# Mutating a minibinder against a Hymenobacter STAS/SEC14 protein

Our target is a STAS/SEC14 domain-containing protein from Hymenobacter, possibly a single domain of it.

Here is the target sequence: MILTLPAIRAQFLASPSLLRFQWNTTCTNPQAFRQGMDSVAQLIEQKNIRQALVDMNDLPSMGLDDQAWVATTWLPRVAKGAVQRVALVLPMHNMYNQLVVESLVRTERAFMNYDIQFFSNTAEAADWLLGDEPPMLAALHSEWPYSNTVSSALAS

And here is our starting minibinder, 86 residues long: SEEERRRRDRERLRAVAKMLLRQMGVEKVRGELTDETIDAVADLLADARAGAVSAAELARDLVELFGEYDDLDEIRRIFIEKNFSD

Predicted complex (target, then binder):
């Protein structure tokens, strides 16, 4: 299921309970970053997300205040949930954001109960999460180009 | 225990404080990060998380903290340009 959140395009797979998300580049609302992150955290809690695929390529540049908020508020919130594996796709064309993401993960790793791995592209990240489940891997890739008009009644 | 959770929470705030101070270049300028500076930033982070200050107030509080140290004037200037520029 494709979901449109503030500043974020998300995809939910009910089995094996996976959330994929990516920032979109069209949002100009200055509050959209934290609103989008809060919406993702709510999905993680409500859907008991066990696996996450996070594409950082269009991540907005975070000031130190947003980095602090992510580290002290957002990450601890999602760490209380069911997340077990997180694949992070690094923003290979944005050296500042790449350094920020790596720094956040390095800082928070001691407090995490789940496995985080870095990848250079979504294909490798998806293989790591779903490589043992080819039908779900195919569904992840084939659904992503489509709008959120796909029926939500397919809960299984 | 509750006391253990408070201690672990403080350890996280201090770790985040160190991260921010390193990104701003404070360790590079001073050669080290002192407990006094780390704890000052960690206190600001705790206030911001508790809702006592907004995100914009946290950035201003960091600017004020750096103003207490003459050796950090260049870092303070760069931080202002990155966080408050139009």
């Amino acid at each position: 299921m494709i979901l449109t959140l503030p500043a974020i395009r998300a995809q939910f797979l009910a089995s094996p309970s996976l959330l994929r998300f990516q920032w979109n580049t069209t949002c100009t609302n200055p509050q959209a970053f934290r609103q989008g992150m809060d919406s993702v955290a709510q999905l993680i809690e409500q859907k008991n997300i066990r696996q996450a695929l996070v594409d950082m390529n269009d991540l907005p540049s975070m000031g130190l205040d947003d980095q602090a908020w992510v580290a002290t508020t957002w990450l601890p919130r999602v760490a209380k949930g069911a997340v077990q594996r997180v694949a992070l796709v690094l923003p290979m064309h944005n050296m500042y954001n790449q350094l920020v993401v790596e720094s956040l993960v390095r800082t928070e790793r001691a407090f995490m109960n789940y496995d985080i791995q870095f990848f250079s592209n979504t294909a490798e990240a998806a293989d790591w999460l779903l490589g043992d489940e080819p039908p779900m891997l195919a569904a992840l890739h084939s659904e992503w180009p489509y709008s959120n008009t796909v029926s939500s009644a397919l809960a299984s | 225990s509750e006391e253990e959770r408070r201690r672990r929470d403080r350890e996280r705030l201090r770790a985040v404080a160190k991260m921010l101070l390193r990104q701003m270049g404070v360790e590079k300028v001073r050669g080290e990060l002192t407990d006094e500076t780390i704890d000052a930033v960690a206190d600001l982070l705790a206030d911001a998380r508790a809702g006592a200050v907004s995100a914009a107030e946290l950035a201003r509080d960091l600017v004020e903290l750096f103003g207490e140290y003459d050796d950090l004037d260049e870092i303070r200037r760069i931080f202002i340009e990155k966080n408050f520029s139009d």

The site is mostly helical. One stretch of the target runs from L64 through A71 and T72 to P76. Another carries S103, L104, T107 and E108, followed by F111 in a loop. The binder faces this surface mainly with helix 1.

Every verdict on binding comes from scoring the interface of a predicted structure, so structures and outcomes alike are computed, not measured. We compare each trial with the parent sequence, meaning the best design so far.

## Trial 1: M19R, Q23E, F79V

We begin with M19R and Q23E in helix 1 and F79V in helix 5. The predicted effect is strongly negative. In the parent sequence, M19 lies against target S103, L104 and T107, Q23 hydrogen-bonds to target Q67, and both Q23 and F79 meet target L64. The variant cannot be placed reliably. New charges beside leucines and a smaller hydrophobic side chain could each cost something, but we cannot separate them.

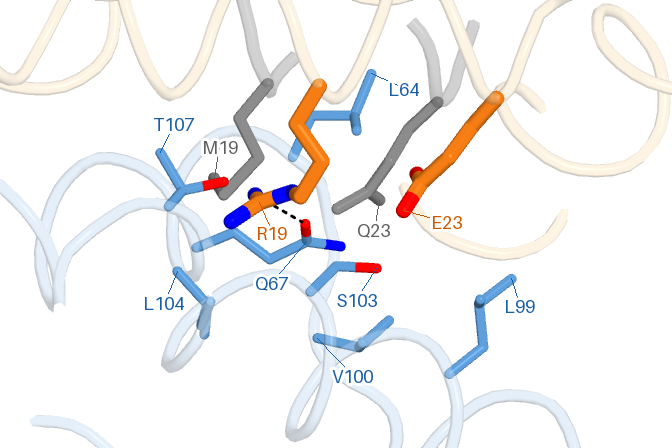
M19R and Q23E near target L64, Q67, S103, L104 and T107, with old side chains gray, new ones orange and target residues blue. In every panel, a dashed line is a polar contact in that particular model; the discussion ignores those that don't recur across predictions.

## Trial 2: M19H

Now take M19H alone. It is predicted to be very harmful, and no dependable pose emerges. Methionine's flexible, nonpolar chain probably fits beside target S103 and L104 in a way that neither a polar ring nor a charged arginine can.

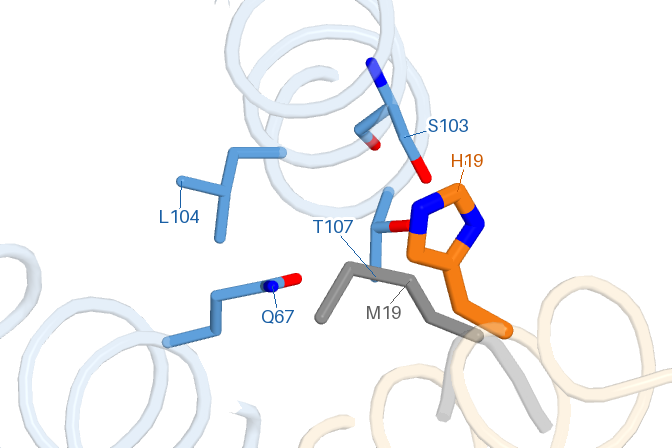
M19H laid onto the parent's pose, with target Q67, S103, L104 and T107.

## Trial 3: R49H

Over in helix 3, we try R49H. This variant is far less likely to bind, by the model. The arginine rests against target T72, and histidine may be too short to replace it, though we have no trustworthy pose to check.

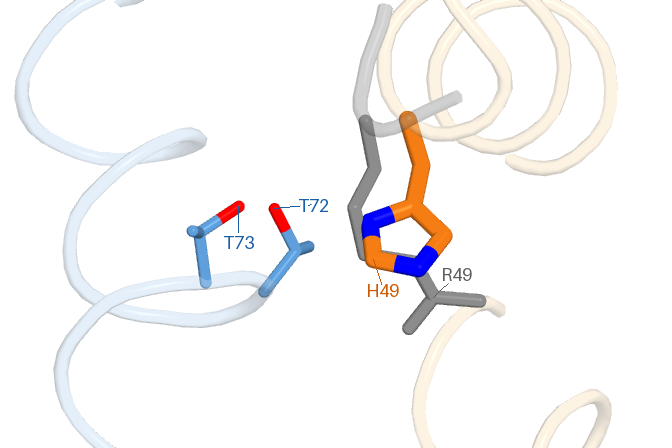
R49H beside target T72 and T73.

## Trial 4: R8K

Back in helix 1, R8K is predicted to be harmless, with no real gain either. Arginine leans on target F111, whereas lysine keeps the charge and only grazes the ring. That contact seems dispensable. The parent sequence stays.

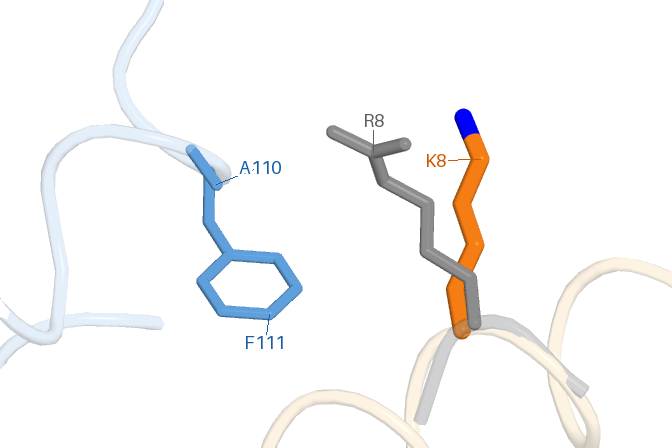
R8K beside target A110 and F111.

## Trial 5: R8K, R12Y, A55S

R8K returns, joined by R12Y in helix 1 and A55S in helix 4. The predicted effect is positive. Binder R12 contacts target P76 and F111 and forms a salt bridge with E108. Tyrosine instead sets its ring against target A71, F111 and M112 and hydrogen-bonds to the A71 backbone. Binder A55 only brushes target R34 and D65, while serine's hydroxyl hydrogen-bonds to R34. Meanwhile, binder V16 loses target T72.

Since R8K alone is neutral, the gain probably comes from the tyrosine, the serine or both. All three mutations carry forward.

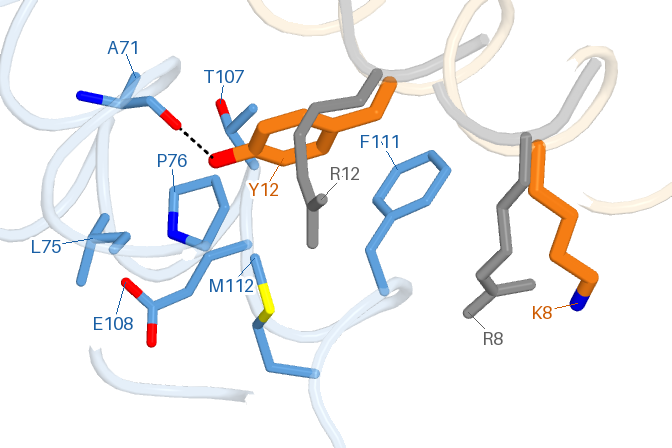
R12Y and R8K with target A71, P76, E108, F111 and M112.

## Trial 6: D70P

Next comes D70P, in a binder loop. It is far inferior by the score, with no reliable placement. Binder D70 has no steady contact with the target, so contacts do not explain this. Proline may restrict a backbone shape that the fold needs.

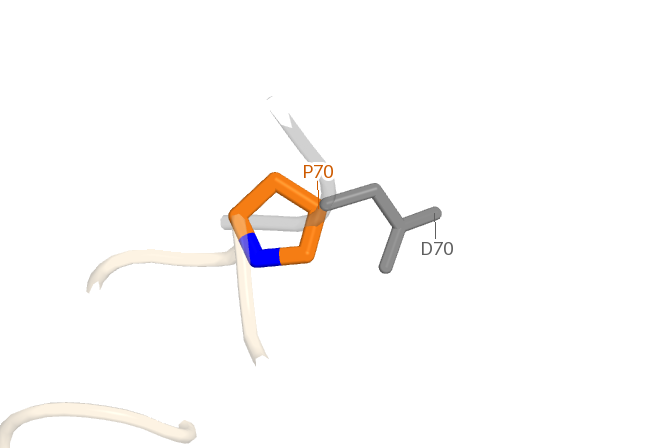
D70P laid onto the parent's pose, with no target residue near enough to draw.

## Trial 7: M24I

What about M24I, in helix 1? The predicted effect is neutral. Both side chains sit against target L64, suggesting that this spot accepts more than one hydrophobic shape. We keep methionine.

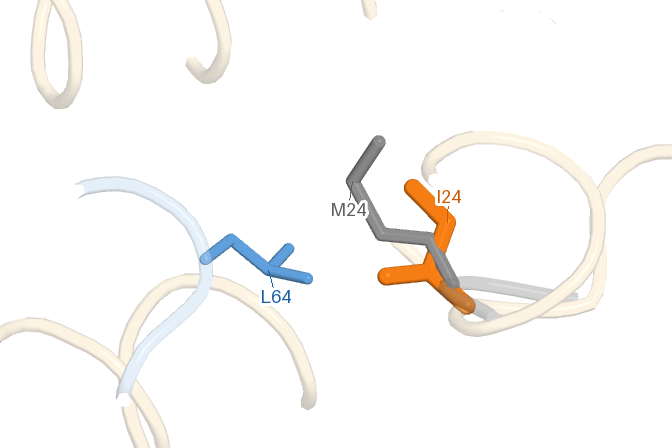
M24I beside target L64.

## Trial 8: L20Y

One helical turn away, L20Y is predicted to be severely harmful. The leucine nestles against target A68, and the variant has no convincing pose. Alanine's small side chain lets helices approach closely, plausibly leaving no room for tyrosine.

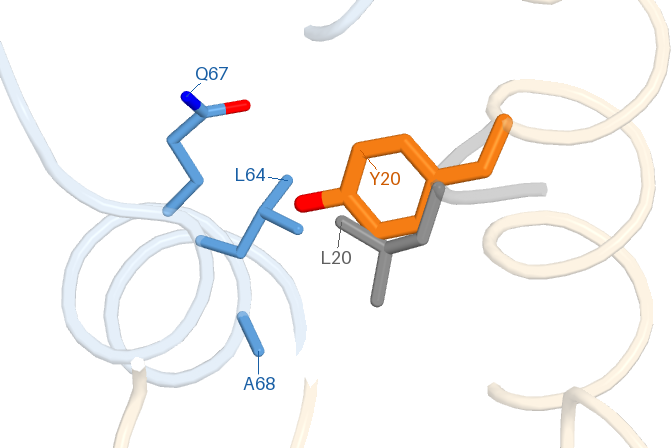
L20Y with target L64, Q67 and A68.

## Trial 9: L13F

Staying in helix 1, we make L13F. By the model, binding becomes much less likely. Leucine contacts target T72, while the phenylalanine variant's position is uncertain. Both residues are hydrophobic, so size or shape is the likelier problem.

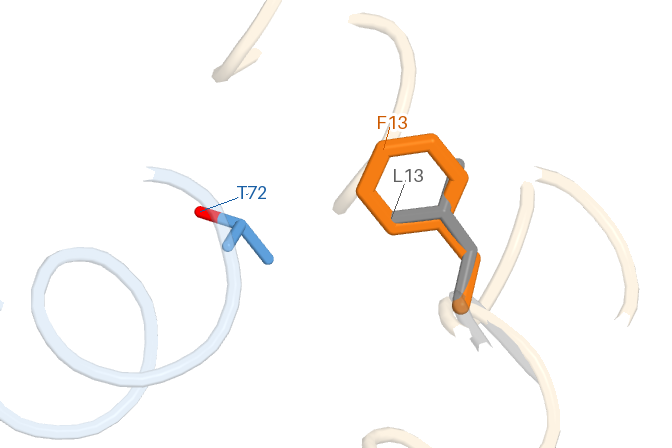
L13F beside target T72.

## Trial 10: L45A

For L45A, in helix 3, the predicted effect is sharply negative. Leucine presses against target T72, which alanine scarcely reaches. The binder also shifts: its Y12 loses target M112, and its L13 loses target T72. We can infer that this leucine helps brace the wider interface.

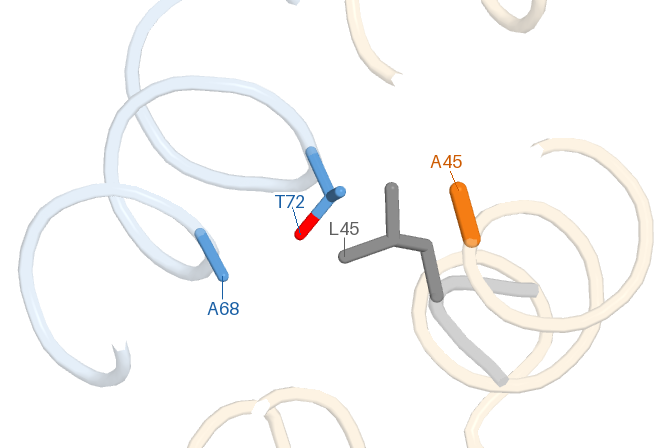
L45A with target A68 and T72.

## Trial 11: Y12F, R30D, S55A

Here we combine Y12F, R30D in helix 2, and the reversion S55A. The result is far inferior by the score. Phenylalanine lacks the hydroxyl that bonds to target A71, and settles against target T72, P76, E108 and F111. Alanine gives up the hydrogen bond to target R34, and binder L13 loses target T72. Binder position 30 makes no lasting contact either way. The missing hydrogen bonds are plausible causes, but the charge reversal could matter too.

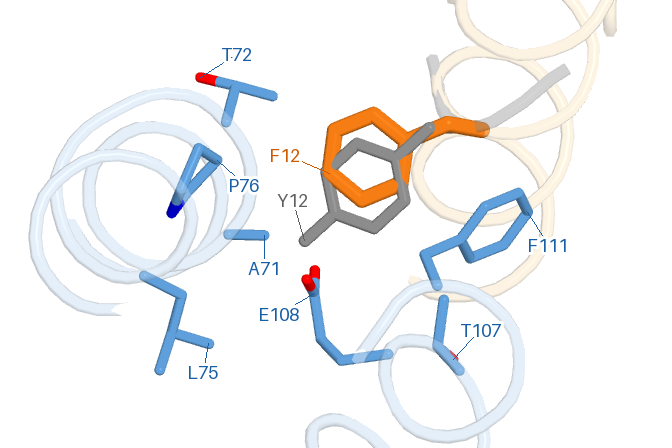
Y12F among target A71, T72, P76, E108 and F111.

## Trial 12: A59L

Turning to helix 4, we find that A59L is predicted to be helpful. Alanine hardly reaches target D65, whereas leucine lies against it. Although aspartate is charged, its carbon atoms offer some surface, and the longer side chain probably fills a gap there. A59L joins the parent sequence.

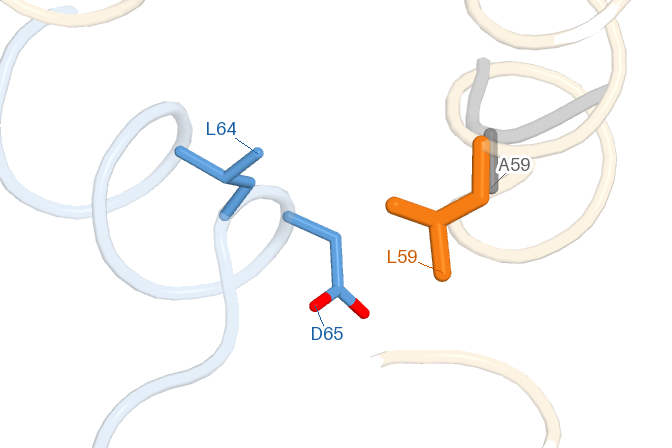
A59L with target L64 and D65.

## Trial 13: K8L, R49V, L59I

Now we change helices 1, 3 and 4 with K8L, R49V and L59I. Together they are predicted to be very harmful. In the parent sequence, K8 skims target F111, R49 meets target T72, and L59 meets target D65. The variant yields no credible pose. Shortening R49 is a suspect, given R49H, but this trial does not isolate it.

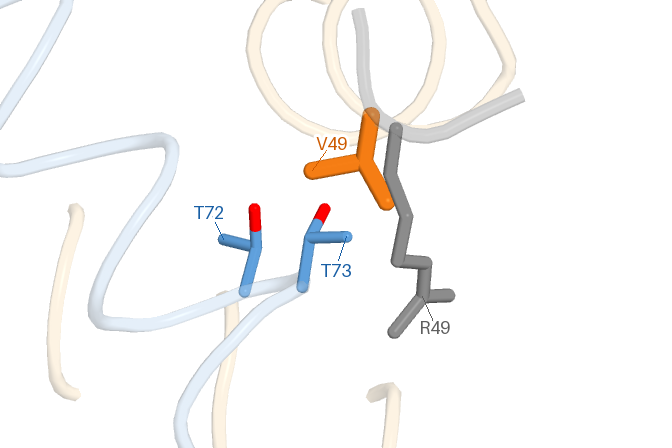
R49V laid onto the parent's pose, with target T72 and T73.

## Trial 14: V16D, Q23L, R49L

This trial pairs V16D and Q23L in helix 1 with R49L. The design is much less likely to bind, by the model, and its placement is unresolved. Aspartate puts a charge where valine meets target A71, Q23L removes the group that hydrogen-bonds to target Q67, and R49L replaces the arginine beside target T72. Any of these could be responsible.

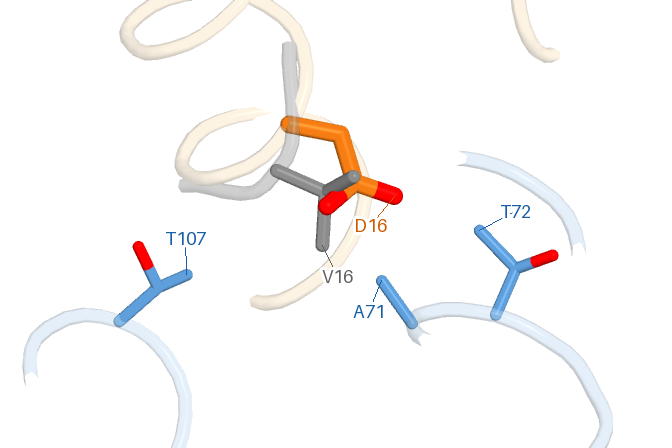
V16D laid onto the parent's pose, with target A71, T72 and T107.

## Trial 15: Y12W

Consider Y12W, in helix 1. Its predicted effect is strongly negative. Tryptophan keeps tyrosine's contacts, including the bond to the target A71 backbone, and adds target T107 and E108. But look elsewhere: binder L20 loses target A68, and binder L45 loses target T72. The larger ring may gain local contact at the expense of the overall fit.

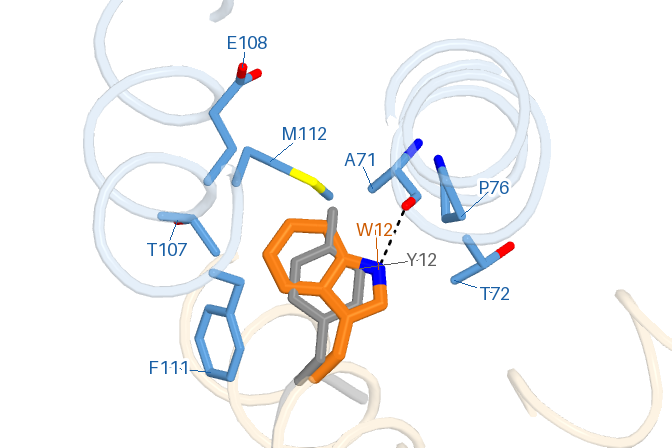
Y12W among target A71, T107, E108, F111 and M112.

## What this target wants

The best design comes from trial 12 and carries R8K, R12Y, A55S and A59L. It is far superior to the start by the score, and its interface is confidently predicted.

Here is its sequence: SEEERRRKDREYLRAVAKMLLRQMGVEKVRGELTDETIDAVADLLADARAGAVSSAELLRDLVELFGEYDDLDEIRRIFIEKNFSD

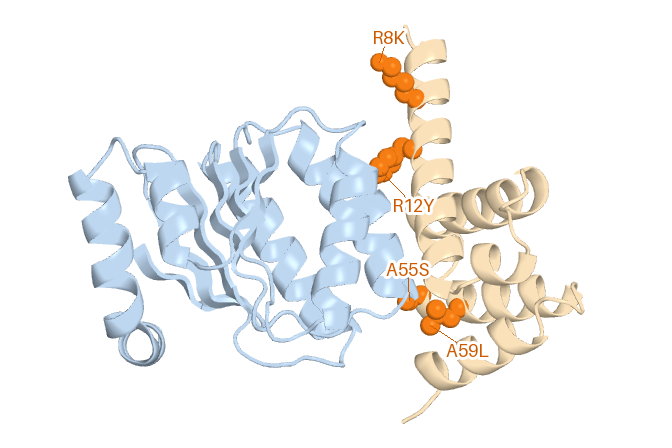
The final complex, with the target pale blue, the binder pale orange and side chains that differ from the start as orange spheres.

The predictions favor a closely fitted, nonpolar face on binder helix 1: L13 against target T72, V16 against A71, M19 against S103 and L104, and L20 against L64 and A68. Binder F79 and M24 also cover target L64, with isoleucine tolerated at 24. From helix 3, they favor the reach of L45 and R49 toward target T72.

Around that face, they favor tyrosine at binder position 12, offering a ring to target F111 and M112 and a hydroxyl to the A71 backbone. Leucine is preferred to alanine at binder position 59. Binder Q23 and S55 supply hydrogen bonds to target Q67 and R34, though neither is tested alone.

The predictions disfavor larger rings at binder positions 12, 13 and 20, polar replacements at 19, shorter side chains at 45 and 49, and proline at 70. Added bulk appears to pay where it fills a gap and leaves the existing fit intact.